Client: The target is a phage gp6-like head-tail connector protein from Clostridia: MFVTLEEAKGYLRVDSSDEDELILRLMETSDRLILDVTRQPPEELKEYESVVRTAELYVIAYLYEHREEADHKTMTETLKYLFFGIRREIF

The starting design is a 64-residue minibinder: SDEERQRKIAQLEELLKYFQDKAPKVKALKDGSSGPAAESLASIYQQILANIKMTAEEIKALKQ

Predicted starting complex, target first:
């Protein structure tokens, strides 16, 4: 939702367009997961853009490196740890 | 009111314990990772440590 394709590719150190479709899919996955964890609409997450970008890059990089062997439970729990700190009064 | 303050303190103490319990797990994930994912986990770990500090300070302030 805040990370662009160019930003994700720079973070992953990918220079070609060969994996653009994969990376775009990972970006969509990261955004869905963050929305599920925070239970907030994207417009409410704007004020937490820095933390959300950290979460997006984590999910994209983790899934890019692990693909089918990814531990989705651990990844999801890590995001919960991150977001509880910024939303403790809501939770 | 005093009841609201005590409820807030109890909530913060549960949150503090939660972060303290989970921080070592994230550190272990970071230490077991490499590349960009490890860099992201390092940032997440530092944010959790900051959250622990802020939560502890908030509890201390409410008890004063």
């Amino acid at each position: 939702m805040f990370v662009t394709l160019e930003e994700a590719k720079g973070y992953l150190r990918v220079d070609s367009s060969d994996e653009d479709e994969l990376i775009l899919r990972l970006m969509e996955t990261s955004d869905r997961l963050i929305l599920d964890v925070t239970r907030q609409p994207p417009e409410e997450l704007k004020e937490y853009e820095s933390v959300v970008r950290t979460a997006e890059l984590y999910v994209i990089a983790y899934l890019y490196e692990h693909r089918e062997e990814a531990d989705h439970k651990t990844m999801t729990e890590t995001l919960k740890y991150l977001f509880f700190g910024i939303r403790r009064e809501i939770f | 009111s005093d009841e609201e303050r005590q409820r807030k303190i109890a909530q913060l103490e549960e949150l503090l314990k939660y972060f303290q319990d989970k921080a070592p797990k994230v550190k272990a994930l970071k230490d077991g990772s490499s590349g960009p994912a490890a860099e992201s986990l390092a940032s997440i770990y530092q944010q959790i440590l900051a959250n622990i500090k802020m939560t502890a300070e908030e509890i201390k302030a409410l008890k004063q």

Where do they meet?

Consultant: On a largely helical target surface. The binder's first helix lays L15, Y18, F19, K22 and V26 along a patch around target Y81 and F84. Its second helix reaches target Y11, Y58, A61, T78, Y81 and L82. However believable they seem, all structures and binding effects here are computed, not measured.

Client: Predict the consequence of I44M+E58V for target engagement.

Consultant: Probably weaker engagement. In the second helix, binder I44 rests against target Y58, T78 and L82, while binder E58 forms a salt bridge with target R88. The variant has no reliable modelled placement, and either substitution could be responsible.

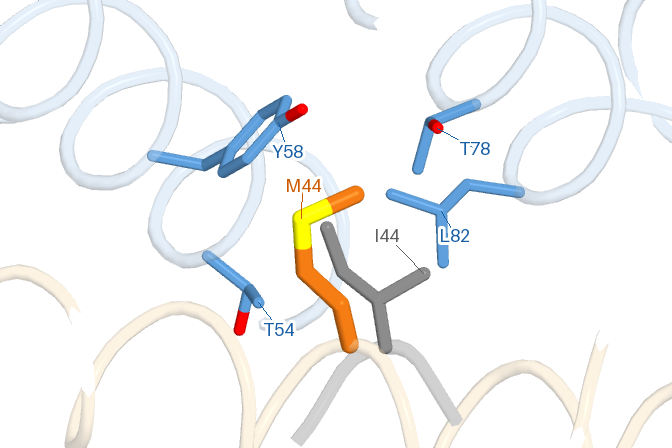
I44M is shown near target Y58, T78 and L82, with the old side chain gray, the new one orange and target residues blue. Throughout, dashed lines are the polar contacts of just the one model drawn; the discussion ignores those that don't recur across predictions.

Client: Is L15I likely to make the binder stickier toward the target?

Consultant: No, likely about unchanged. Both isomers touch target F84 and R88 from the first helix, although binder I48 loses its packing against target Y81. The starting design remains the current lead.

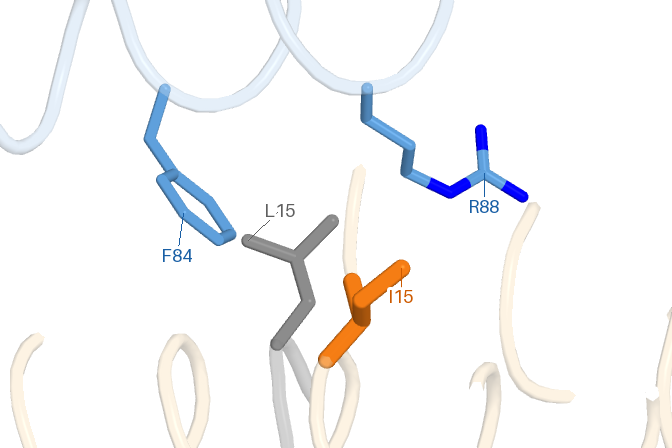
L15I is shown beside target F84 and R88.

Client: Comment on whether V26L favours or disfavours binding to the target.

Consultant: It is predicted to disfavour binding. Valine in the first helix contacts target Y81. Leucine reaches farther and may fit less well, but its complex is too uncertain to show how.

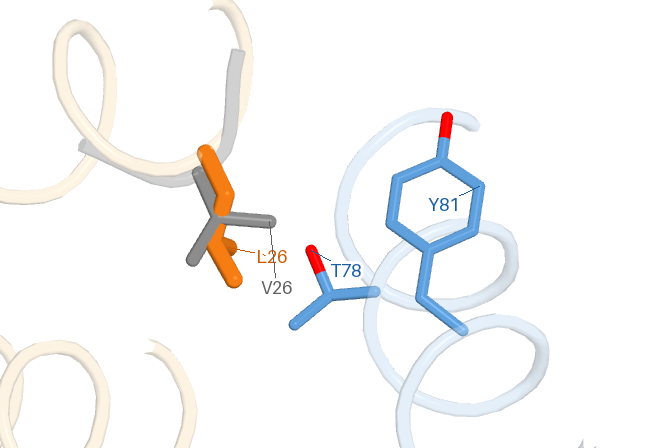
V26L appears with target T78 and Y81.

Client: Predict what A37H does to target engagement.

Consultant: Probably weaker engagement. Binder A37, early in the second helix, sits against target A61. Two alanines meeting suggests little room for a histidine ring, though there is no dependable structure of the variant to confirm crowding.

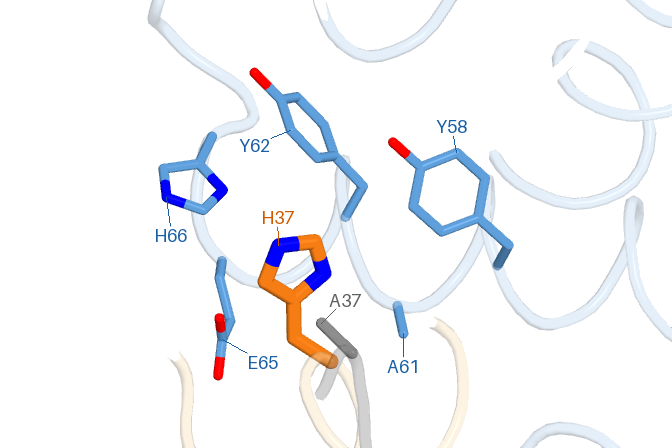
A37H is drawn among target Y58, A61, Y62, E65 and H66.

Client: Is Q47M likely to make the binder stickier?

Consultant: No, likely less sticky. Glutamine in the second helix leans on target L82. Methionine might seem a natural partner for leucine, yet the variant cannot be placed with confidence, and the contacts do not explain why.

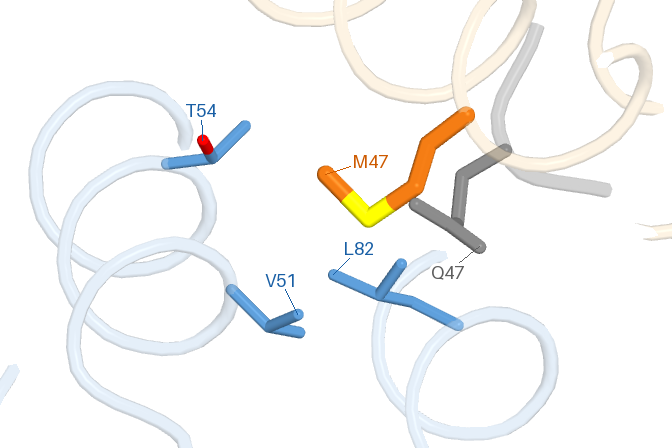
Q47M is shown with target V51, T54 and L82.

Client: Does I48Y+N51S favour or disfavour binding?

Consultant: It is expected to disfavour binding. On the second helix, I48 meets target Y81, while N51 only grazes target L82 and G85. No clear binding arrangement emerges afterward. The added ring might crowd target Y81, but its effect cannot be separated from the serine's.

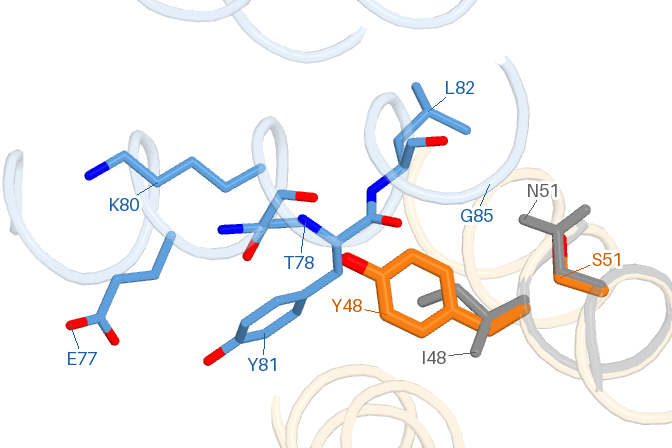
I48Y+N51S is overlaid on the earlier design's pose, near target Y81, L82 and G85.

Client: Predict the consequence of I44L for engagement.

Consultant: Probably weaker engagement. Leucine keeps the size and hydrophobicity of binder I44 but moves its branch, and the docking becomes uncertain. I infer that the surface formed by target Y58, T78 and L82 is sensitive to shape.

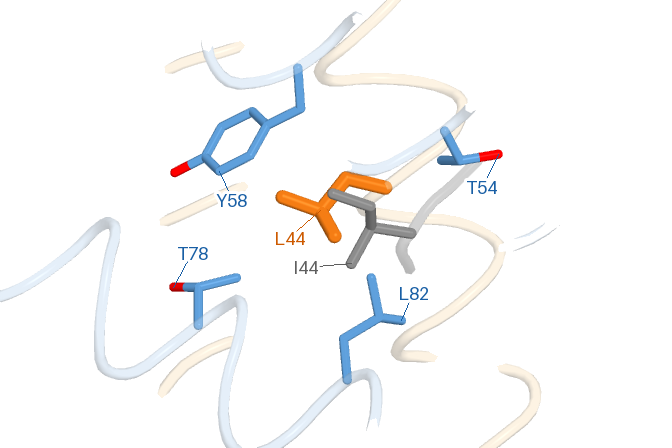
I44L appears beside target T54, Y58, T78 and L82.

Client: Is Y18F likely to give a stickier binder?

Consultant: No, likely a less sticky one. Binder Y18 lies against target Y81 and F84. Phenylalanine removes only the hydroxyl, yet leaves no trustworthy complex. That group seems to matter, although the contacts identify no hydrogen bond for it.

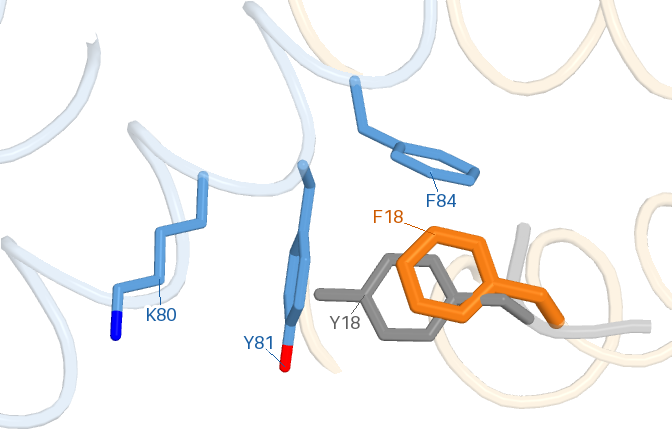
Y18F is drawn with target K80, Y81 and F84.

Client: Comment on whether S40E favours or disfavours binding.

Consultant: It disfavours binding in the prediction. Binder S40, on the second helix, hydrogen-bonds to target Y11 and touches target Y58. The new contacts are unresolved, but a longer, charged glutamate plausibly cannot reproduce that close polar fit.

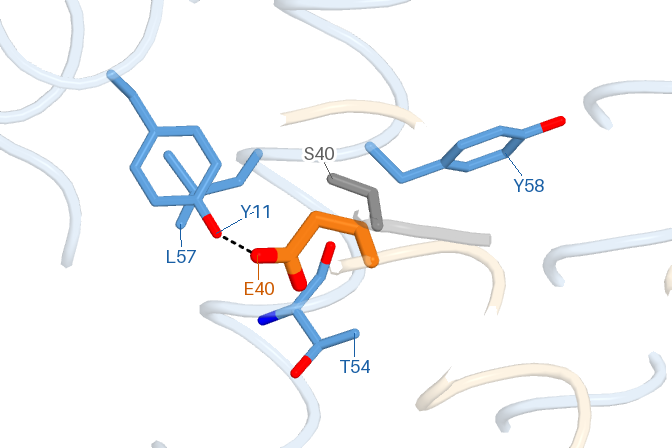
S40E is shown near target Y11, T54, L57 and Y58.

Client: What do you predict for engagement with L41Y?

Consultant: Probably weaker engagement. Binder L41 nestles against target Y58. A bulkier, rigid ring with a polar tip may be hard to accommodate there, though the variant's position on the target is unclear.

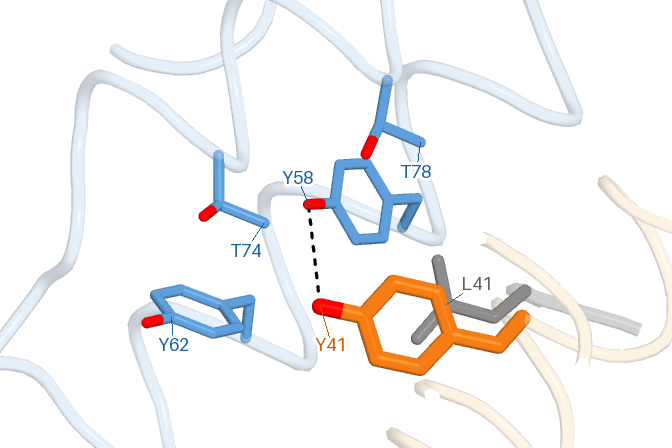
L41Y appears among target Y58, Y62, T74 and T78.

Client: Is L15D+N51D likely to make the binder stickier?

Consultant: Yes, likely much stickier, and this variant becomes the current lead. Binder position 15 keeps target F84 but stops packing against R88. Position 51 now brushes only target G85, and binder I48 eases away from target Y81. Those losses do not explain the gain. Added negative charge may suit nearby target R87 and R88, but neither aspartate can be credited alone.

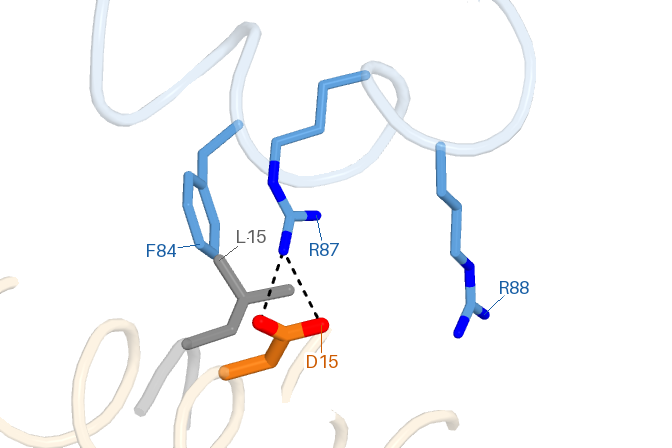
L15D is shown with target F84, R87 and R88.

Client: Does adding V26M favour or disfavour binding?

Consultant: It is predicted to disfavour binding relative to the current lead. The side chain switches from target Y81 to T78. Binder F19 gains target Y81, binder K22 leaves that ring for a salt bridge with target E77, and binder S33 hydrogen-bonds to target H66. However, binder S40 loses its hydrogen bonds to target Y11, which may outweigh those additions.

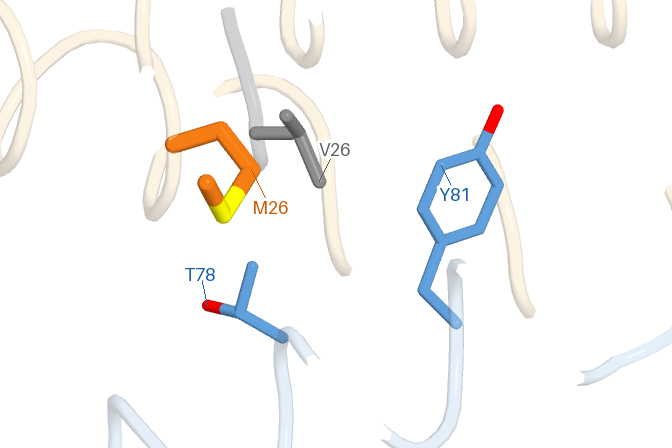
V26M is drawn beside target T78 and Y81.

Client: Predict the consequence of I44G for target engagement.

Consultant: Probably far weaker engagement, with no convincing bound arrangement. Glycine removes the side chain that covers target Y58, T78 and L82, and its flexibility may also loosen the second helix.

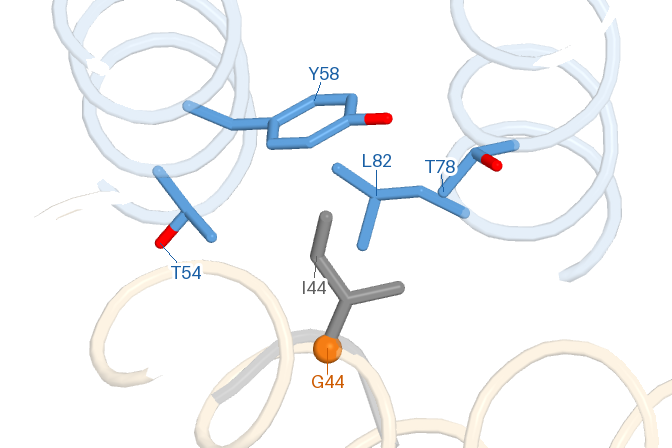
I44G is overlaid on the earlier design's pose, with target T54, Y58, T78 and L82.

Client: Is I48A likely to make the binder stickier toward the target?

Consultant: Yes, likely far stickier, so it joins the current lead. Where isoleucine only skims target Y81, alanine packs against it and makes a backbone hydrogen bond, suggesting that less bulk lets the ring settle in. Binder F19 also gains that ring, while binder K22 and K25 form salt bridges with target E77. In exchange, binder K22 and V26 leave target Y81, and binder P36 loses its backbone hydrogen bond to target Y11.

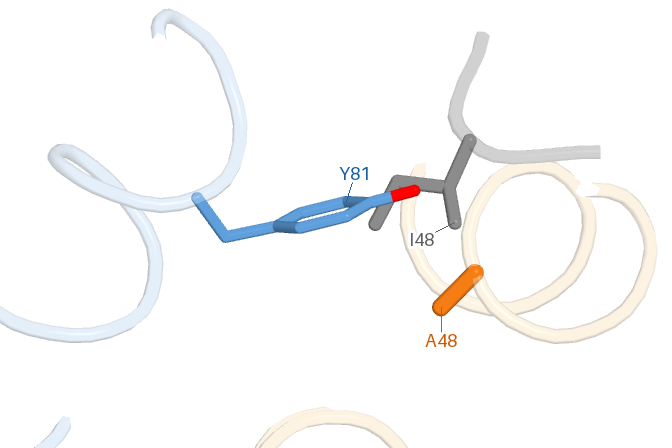
I48A is shown beside target Y81.

Client: Comment on whether F19M+K22N favours or disfavours binding.

Consultant: It is expected to disfavour binding strongly. In the current lead, binder F19 contacts target Y81 and F84, and binder K22 pairs with target E77. The variant gives up both an aromatic ring and a positive charge, and has no credible placement. Either loss could dominate.

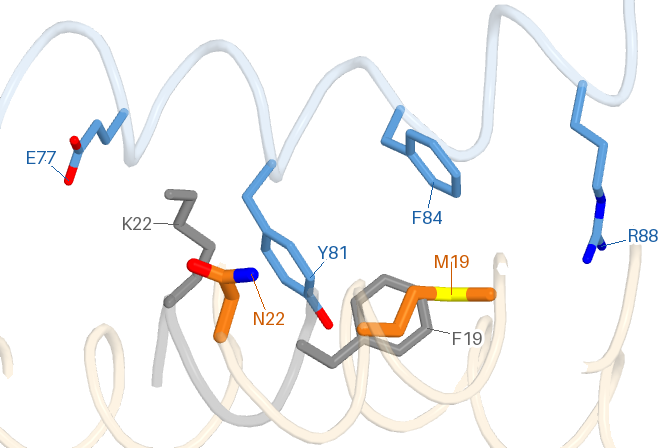
F19M+K22N appears with target E77, Y81, F84 and R88.

Client: Predict how I44A affects engagement.

Consultant: Probably far weaker engagement. Binder I44 now touches target Y81 as well as Y58, T78 and L82. The variant's contacts cannot be assigned, but a methyl group is presumably too short to span that surface.

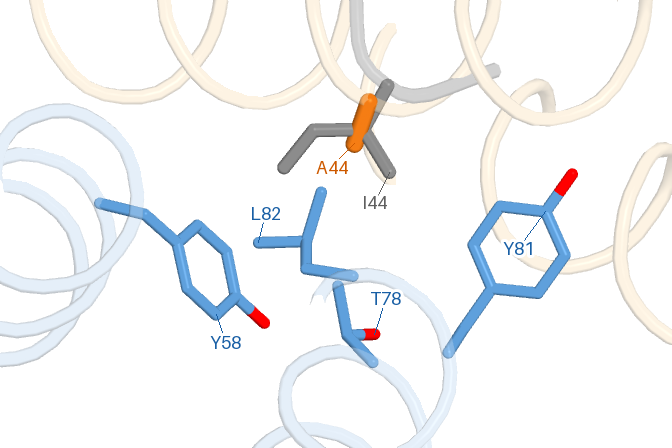
I44A is drawn among target Y58, T78, Y81 and L82.

Client: Is K22I likely to make the binder stickier?

Consultant: Yes, likely stickier, and the substitution is kept. Isoleucine gives up lysine's salt bridge with target E77 but still touches that residue and adds target Y81. Nonpolar contact with the ring may be worth more than the charge pair, especially as binder K25 still pairs with target E77.

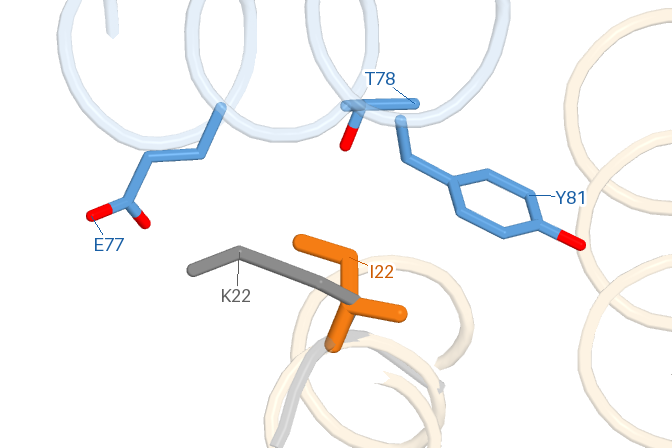
K22I is shown near target E77, T78 and Y81.

Client: Which design comes out best overall?

Consultant: The one carrying L15D+K22I+I48A+N51D, predicted to bind far better than the start: SDEERQRKIAQLEEDLKYFQDIAPKVKALKDGSSGPAAESLASIYQQALADIKMTAEEIKALKQ

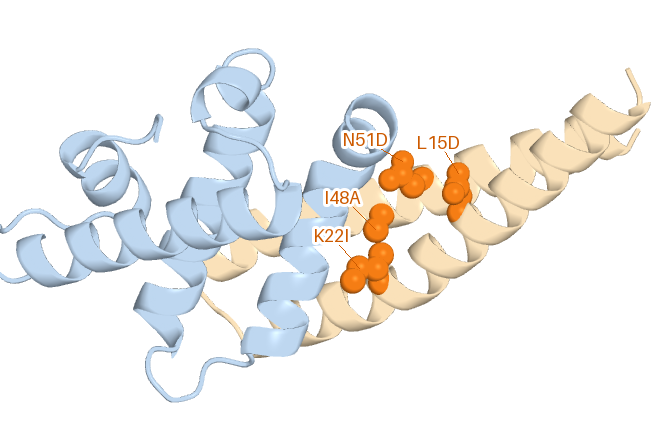
The whole final complex is shown with the target pale blue, the binder pale orange and side chains that differ from the start as orange spheres.

Client: What does this target want from a binder?

Consultant: The predictions favour a close fit around target Y81. In the confidently modelled final interface, binder Y18, F19, I22, I44, Q47 and A48 surround it, and binder D51 hydrogen-bonds to it. The preferred binder residues are tyrosine at 18, hydrophobic isoleucine at 22, glutamine at 47 and a small alanine at 48. Aromatic F19 seems worth keeping, though it is changed only in a pair. Position 44 favours isoleucine, bridging to target Y58, T78 and L82: leucine does worse, and alanine or glycine much worse.

Around that core, the predictions favour complementary polar groups. Binder D15 forms a salt bridge with target R88 in the final model, though its benefit is seen only together with D51. Binder K25 pairs with target E77, and small binder S40 hydrogen-bonds to target Y11. The binder's loop serines, S33 and S34, hydrogen-bond to target H66 and E65 respectively.

The predictions argue against the larger side chains tried at binder V26, A37, S40 and L41, and against trimming I44. Size is best judged position by position, since the same change from isoleucine to alanine is strongly favoured at 48 and strongly disfavoured one helical turn away at 44.